# A nanobody against a LytTR family DNA-binding domain

The target, from a Pygmaiobacter massiliensis LytTR family protein: MGKQPIPVSHILYIESDKRLAVFHLIKEERERFSYYEKLSVLTAQLEPFGFLRIQKSFLVNMEHIVSLTPESVILSNSTALPISRQNSKMVLKIYATWKRAHKFT

The starting nanobody: EVKLVESGGGLVQPGGSLRLSCAASGSIPSFYSRGWYRQTPGKQRDLVADIFGIGIINYGDSVKGRFTISRDNTKNTVYLQMNSLKPEDTAVYYCYGMDYDLDTYWGQGTQVTVSS

Predicted structure:
């Protein structure tokens, strides 16, 4: 696996696949890369950069969210990801707060 | 294994105040969220207040302006200051935590009774 830096804005979302963290990218030659890492570790590291854990398998860059419902998030590349039912209200509230601070300034 | 313990519940007159505390002990994870739910018999647990992430706070609609959540990370403790209490606030209050894997942990609950 290469160690080249990737701008945070080029990450759409990160998916847990068994023991791999799979980074889904935009504006890069490759569409994805992966390495061994827990999504919980990445959630803690990327939360300050506007990433939101919408369910156990998905950590999403809120900058790339174009639509959010209680059941799913739609990203700028039209990818749809499910939101955990138990945390739907929390996810909606966090995104609304984030959007007020970032997408209207 | 983390253990969450509530304290500060009790009987109070309408208009009174209580402060609940929730201490974490044992194998304490890094928490993504800490908060309080409450439950009346026969109903599901309702969100009272939580602190998410780096400090985003949410309140249930019925408690906004009356209740204040806070935390002391050096003591691994969350607090709920409950002012202007009403009979409809009578419930068992549960503290909870959620870790960065979205696993949740619950206390045993503490009774709050507001008697007119």
């Amino acid at each position: 696996m290469g160690k080249q830096p990737i701008p945070v804005s080029h990450i759409l979302y990160i998916e847990s696949d068994k023991r791999l963290a799979v980074f889904h990218l935009i504006k890069e030659e490759r569409e994805r890369f992966s390495y061994y890492e827990k999504l919980s570790v990445l959630t803690a590291q990327l939360e300050p950069f506007g990433f939101l854990r919408i369910q156990k398998s998905f950590l999403v860059n809120m900058e790339h969210i174009v639509s959010l419902t209680p059941e799913s998030v739609i990203l700028s590349n039209s990818t749809a990801l499910p939101i955990s039912r138990q945390n739907s209200k929390m996810v909606l509230k966090i995104y609304a707060t984030w959007k007020r601070a970032h997408k209207f300034t | 294994e983390v253990k969450l313990v509530e304290s500060g519940g009790g009987l109070v007159q309408p208009g009174g105040s209580l402060r609940l505390s929730c201490a974490a002990s044992g194998s304490i994870p890094s928490f993504y969220s800490r908060g309080w739910y409450r439950q009346t018999p026969g109903k599901q647990r309702d969100l009272v207040a939580d602190i998410f992430g780096i400090g985003i706070i949410n309140y249930g609609d019925s408690v906004k302006g009356r209740f204040t959540i806070s935390r002391d990370n050096t003591k691994n403790t969350v607090y709920l200051q409950m002012n202007s209490l009403k009979p409809e606030d009578t419930a068992v209050y549960y503290c909870y935590g959620m870790d960065y894997d979205l696993d949740t942990y619950w206390g045993q609950g503490t009774q709050v009774t507001v008697s007119s």

The site has two helical patches, one carrying the target's Ser40, Thr43, Ala44 and Glu47, the other Met90, Lys93, Ile94 and Thr97. Nearby lie Arg53 and Gln55 on a strand and Lys56 in a loop. The nanobody reaches them through its three binding loops, CDR1 to CDR3.

Numbering is sequential along each chain, not by an antibody scheme. All structures and effects on binding here are computed, not measured. Each mutant is built on and compared with the current lead, initially the starting nanobody.

## Tyr32Trp/Gly53Arg/Asn58Trp/Tyr100Val

In CDR1, Tyr32 lies against the target's Thr43, Glu47 and Arg53. In CDR2, Gly53 grazes Glu47 and Asn58 meets Lys93. In CDR3, Tyr100 covers Ser40, Thr43 and Ala44 and hydrogen-bonds to Glu47 and Arg53.

With these changes, the binder's predicted hold loosens greatly. No reliable placement emerges, so the cause cannot be traced.

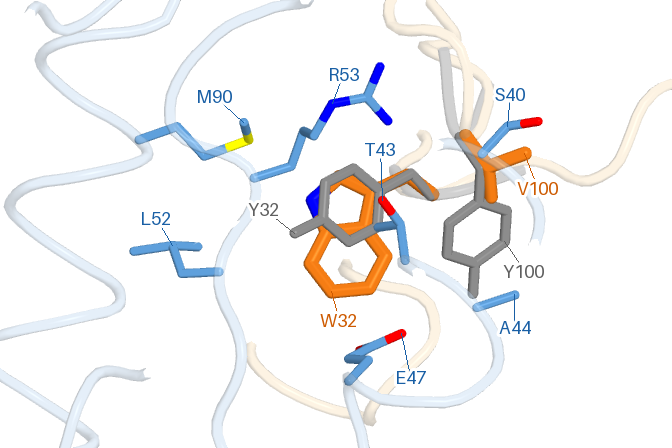
Tyr32Trp and Tyr100Val overlaid on the earlier pose near Thr43 and Glu47, with old side chains gray, new ones orange and target residues blue. The close-ups each come from a single predicted structure, whose polar contacts are dashed; a bond that most other predictions lack is treated as absent in the text.

## Phe52Met/Tyr100Arg

Phe52 in CDR2 rests on the target's Met90 and Ile94, while Tyr100 covers the opposite helical patch.

The model says this pair severely weakens the interface. The pose is uncertain, but losing an aromatic ring from each patch plausibly costs too much packing.

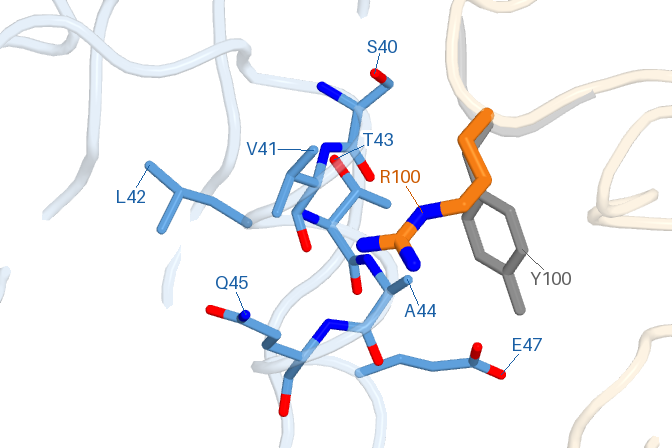
Tyr100Arg overlaid on the earlier pose near the target's Ser40, Thr43 and Ala44.

## Tyr32Arg/Ser33Ala

Tyr32 packs beside the target's Glu47 and hydrogen-bonds to the Arg53 backbone. Its neighbor Ser33 makes no lasting contact.

Once both are replaced, the nanobody is predicted to become a tighter binder, and this mutant is the new lead. Arg32 forms a salt bridge with Glu47, which loses its hydrogen bonds to the binder's Ile54 and Tyr100. Charge pairing probably outweighs those losses, though Ala33 may contribute.

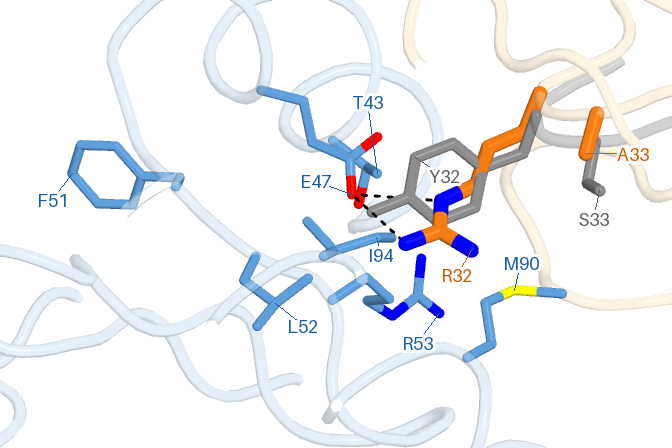
Tyr32Arg and Ser33Ala near the target's Glu47 and Arg53.

## Ile56Leu/Met98Asn/Tyr100Trp

Ile56 in CDR2 contacts the target's Ile94 and Thr97, Met98 in CDR3 touches Met90, and Tyr100 covers Ser40, Thr43 and Ala44.

This mutant is expected to lose much affinity. Trp100 keeps the tyrosine's contacts and Asn98 gains a hydrogen bond to the target's Asn87, but Leu56 leaves Ile94 and the binder's Leu102 leaves Lys56. Lost packing may outweigh the new bond.

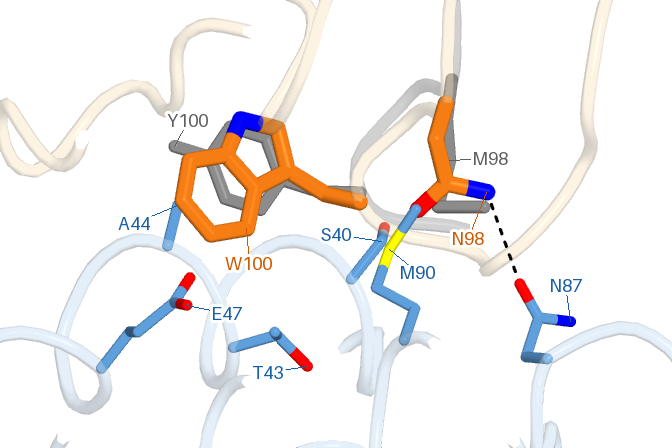
Tyr100Trp and Met98Asn with the target's Thr43, Asn87 and Met90.

## Arg32Phe/Ile56Leu/Tyr100Trp/Leu102Arg

Ile56 and Tyr100 sit on the two helical patches, Arg32 pairs with the target's Glu47, and Leu102 in CDR3 lies across Arg53, Gln55 and Lys56.

What follows these changes is severe predicted impairment, with no dependable pose. Phenylalanine cannot form the salt bridge, and Arg102 would bring positive charge to an already positive surface.

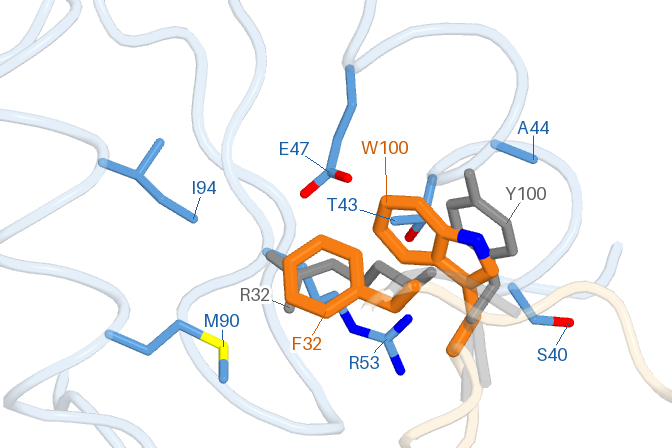
Tyr100Trp and Arg32Phe overlaid on the earlier pose near the target's Thr43 and Glu47.

## Phe52Leu/Leu102Tyr

Phe52 covers the target's Met90 and Ile94, and Leu102 fits against Arg53, Gln55 and Lys56.

With one side chain shrunk and the other enlarged, the modelled hold loosens sharply. The placement is unresolved, but both positions may be sensitive to shape.

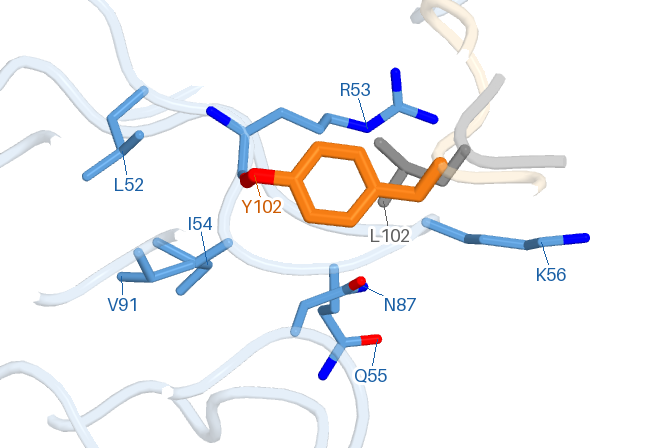
Leu102Tyr near the target's Arg53, Gln55 and Lys56.

## Arg32His/Asp50Ser/Tyr100Trp

Arg32 pairs with the target's Glu47, Asp50 in CDR2 brushes Met90, and Tyr100 lies over Thr43 and its neighbors.

The model says these changes greatly weaken the interface, and it settles on no pose. Histidine, shorter and usually neutral, is probably a poor substitute for arginine, although three changes share the result.

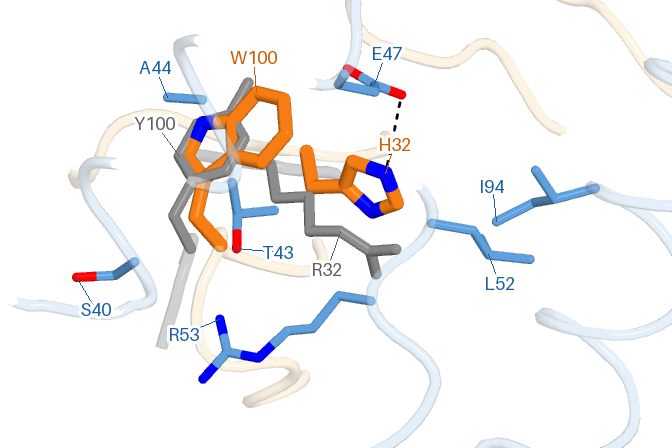
Tyr100Trp and Arg32His near the target's Thr43 and Glu47.

## Ser30Arg/Arg32Ser/Arg34Met/Gly53Ala

Of these four binder residues, only Arg32 steadily touches the target, at Glu47.

Once they are changed, the nanobody becomes a weaker binder in the prediction. Ser32 scarcely reaches Glu47, Arg30 only grazes Ala44, and Met34 and Ala53 make no stable contact. The missing salt bridge is the likeliest cause, and an arginine two positions away does not restore it.

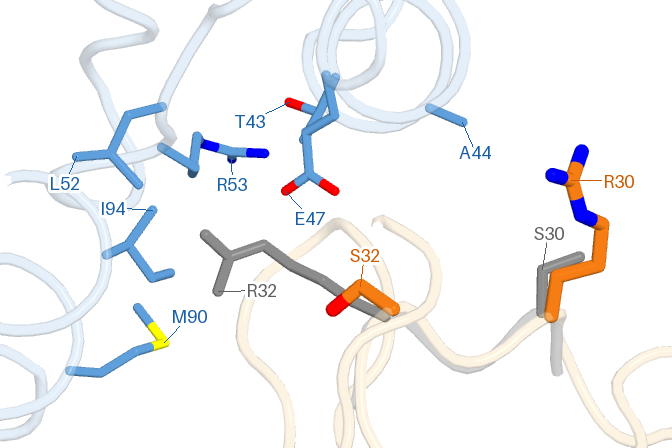
Arg32Ser and Ser30Arg near the target's Ala44 and Glu47.

## Asn58Ser/Met98Gln/Asp103Glu

Asn58 touches the target's Lys93, Met98 touches Met90, and Asp103 in CDR3 pairs with Lys56.

This mutant is expected to gain affinity and becomes the lead. Ser58 and Glu103 keep their predecessors' partners, while Gln98 trades Met90 packing for a hydrogen bond to Asn87. The binder's Phe52 also takes over contact with Glu47 from Ile54. The new bond or the longer acid may help, but neither is tested alone.

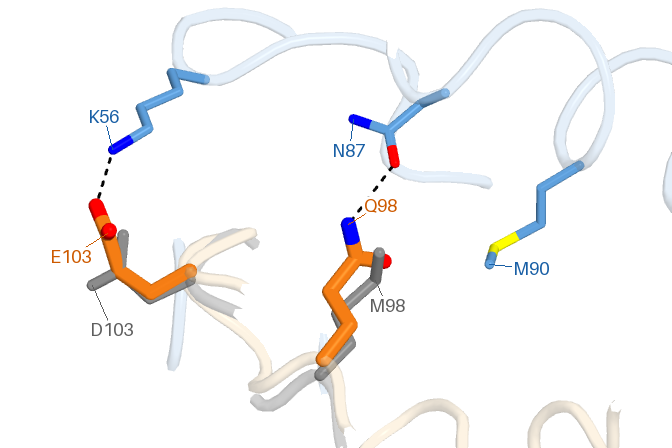
Met98Gln and Asp103Glu with the target's Lys56, Asn87 and Met90.

## Asp50Gly/Phe52Tyr/Ser58Thr/Tyr96His

Asp50 and Tyr96, a CDR3 residue, skim the target's Met90. Phe52 contacts Glu47, Met90 and Ile94, and Ser58 meets Lys93.

The computed consequence is heavy impairment. Gly50 and His96 lose touch with the target, and Tyr52 leaves Glu47. Further away, Gln98 loses its bond to Asn87 and the binder's Asp101 its salt bridge with Arg53, suggesting that CDR3 is unsettled.

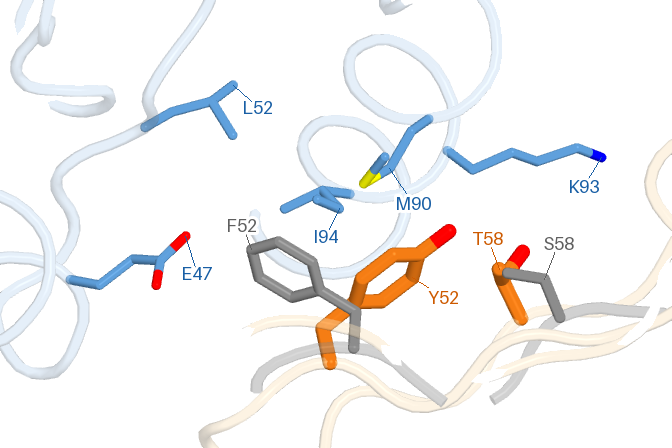
Phe52Tyr and Ser58Thr near the target's Met90, Lys93 and Ile94.

## Arg32Ser/Ser58Tyr

In the current lead, Arg32 engages both the target's Glu47 and the Arg53 backbone. Ser58 rests against Lys93.

With these changes, the predicted hold loosens markedly. Tyr58 hydrogen-bonds to Thr97 and the Lys93 backbone, and Asp50 pairs with Lys93, but Ser32 loses both of the arginine's bonds. Gains on one patch apparently cannot repay that loss.

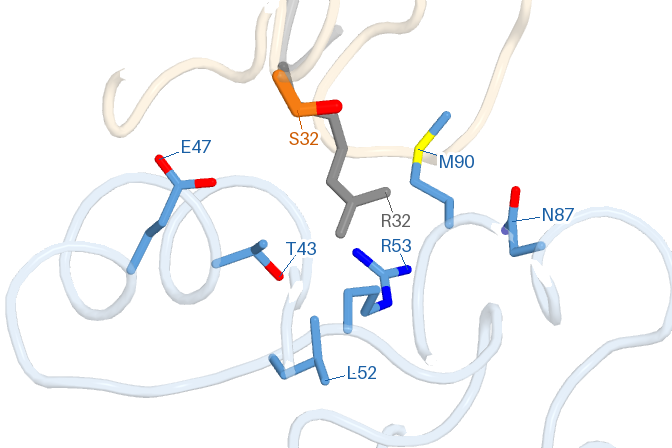
Arg32Ser near the target's Glu47 and Arg53.

## Pro29Ile/Ser30Arg

Neither of these CDR1 residues makes steady contact with the target.

The model says the pair leaves the interface about as strong as before, and the lead stands. Ile29 stays clear and Arg30 just brushes Ala44, so both are probably too peripheral to matter much.

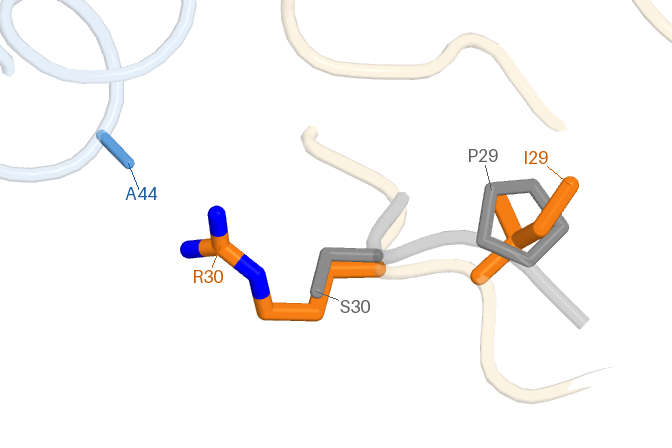
Ser30Arg and Pro29Ile near the target's Ala44.

## Arg32Lys/Ser58Thr/Asp101Asn

Arg32 pairs with the target's Glu47 and Ser58 touches Lys93. Asp101 in CDR3 contacts Ser40 and pairs with Arg53.

Once these changes are introduced, the nanobody is predicted to bind far more weakly, with no trustworthy pose. Conservative as they look, Asn101 removes a charge, and lysine lacks arginine's broad hydrogen-bonding group. Either could matter.

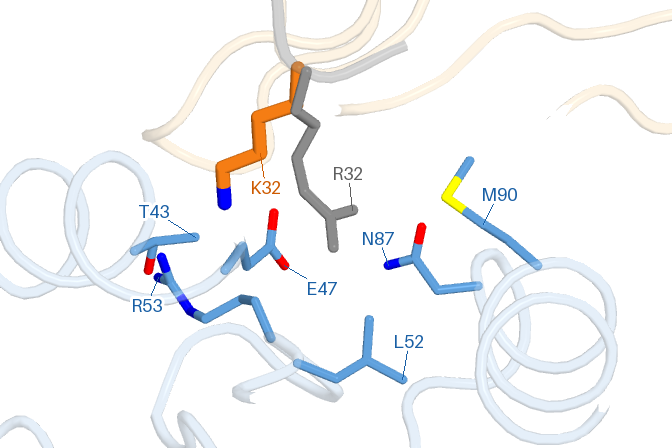
Arg32Lys overlaid on the earlier pose near the target's Glu47 and Arg53.

## Ile56Leu/Tyr100Glu

Ile56 sits on the target's Ile94 and Thr97, and Tyr100 on Ser40, Thr43 and Ala44.

This mutant is expected to lose affinity. Both new residues keep those contacts, but Glu100 puts negative charge close to Glu47. Repulsion and the missing ring are plausible causes, though Leu56 may share responsibility.

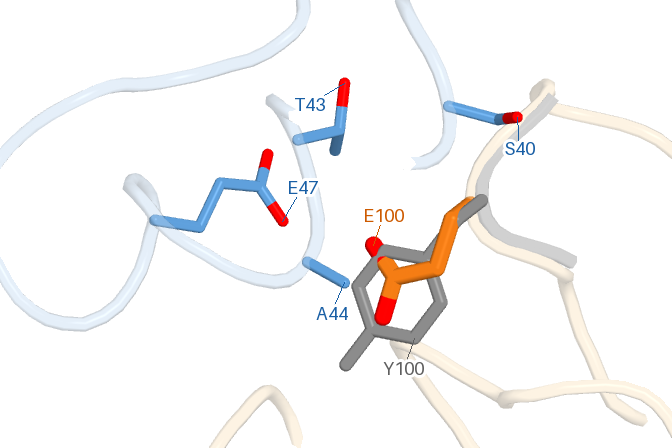
Tyr100Glu with the target's Ser40, Thr43, Ala44 and Glu47.

## Ile28Asn/Ser30Arg/Gly53Ser/Ser58Gly

The binder's Ile28, Ser30 and Gly53 have no persistent contacts, while Ser58 lies against the target's Lys93.

What follows is predicted enhancement, giving a new lead. Asn28 stays clear, and Arg30, Ser53 and Gly58 only graze the target. However, the binder's Asp50 now forms a salt bridge with Lys93, and its Ile54 regains Glu47 and reaches Pro48. Arg32 gives up its backbone bond to Arg53, and Phe52 leaves Glu47. The benefit seems indirect, perhaps because glycine leaves room around Lys93.

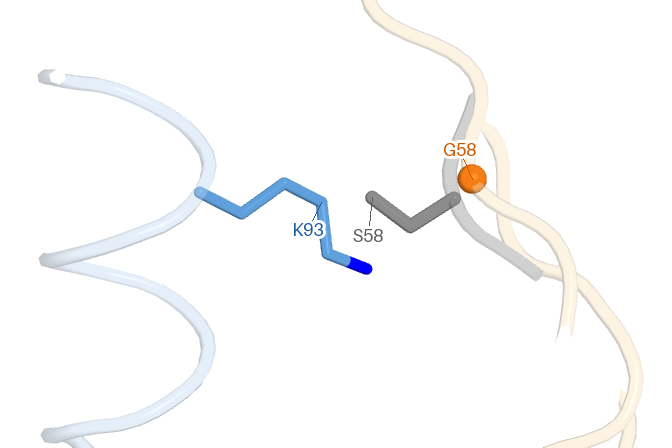
Ser58Gly beside the target's Lys93.

## Arg32Phe/Tyr100Asn

Arg32 pairs with the target's Glu47, and Tyr100 covers the adjoining helix surface.

With both replaced, the computed hold loosens drastically and no credible pose remains. Losing the salt bridge and the ring's packing together probably leaves this patch poorly anchored.

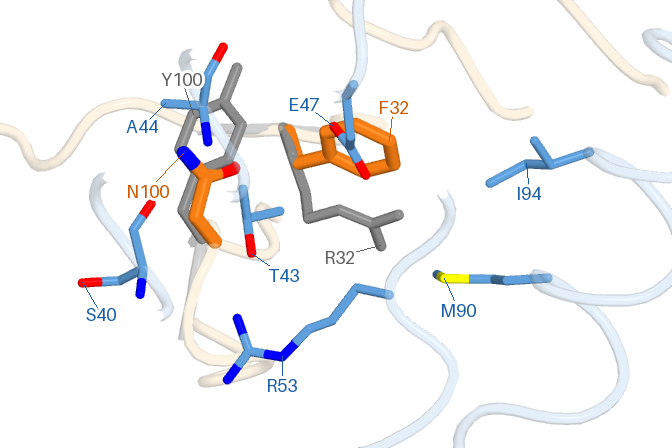
Arg32Phe and Tyr100Asn overlaid on the earlier pose near the target's Thr43 and Glu47.

## What the target wants

The best design overall carries Ile28Asn/Ser30Arg/Tyr32Arg/Ser33Ala/Gly53Ser/Asn58Gly/Met98Gln/Asp103Glu. Its interface is confidently modelled, and it is predicted to bind far better than the starting nanobody.

Its sequence: EVKLVESGGGLVQPGGSLRLSCAASGSNPRFRARGWYRQTPGKQRDLVADIFSIGIIGYGDSVKGRFTISRDNTKNTVYLQMNSLKPEDTAVYYCYGQDYDLETYWGQGTQVTVSS

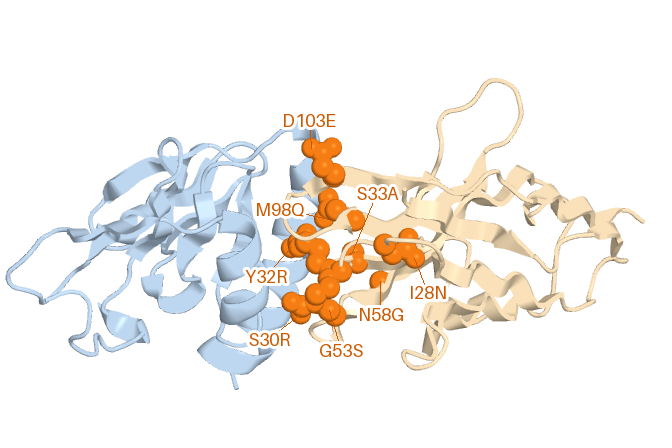
The final complex, with the target pale blue, the binder pale orange and side chains that differ from the start as orange spheres.

The predictions favor matched charges: arginine at binder position 32 for the target's Glu47, and acids at 50, 101 and 103 for Lys93, Arg53 and Lys56. They also favor close packing, with Tyr100 over Ser40, Thr43 and Ala44, Phe52 and Ile56 around Ile94, Ile54 against Glu47 and Pro48, and Leu102 across Arg53, Gln55 and Lys56. Tyr96 and Gln98 add contact with Met90, and a small residue suits position 58.

The predictions argue against an acid near Glu47 and against replacing Arg32, Phe52, Ile56, Tyr100 or Leu102, even with similar residues. Every mutant that replaces one of these fares worse, although always with other changes present, so the individual costs remain inferred.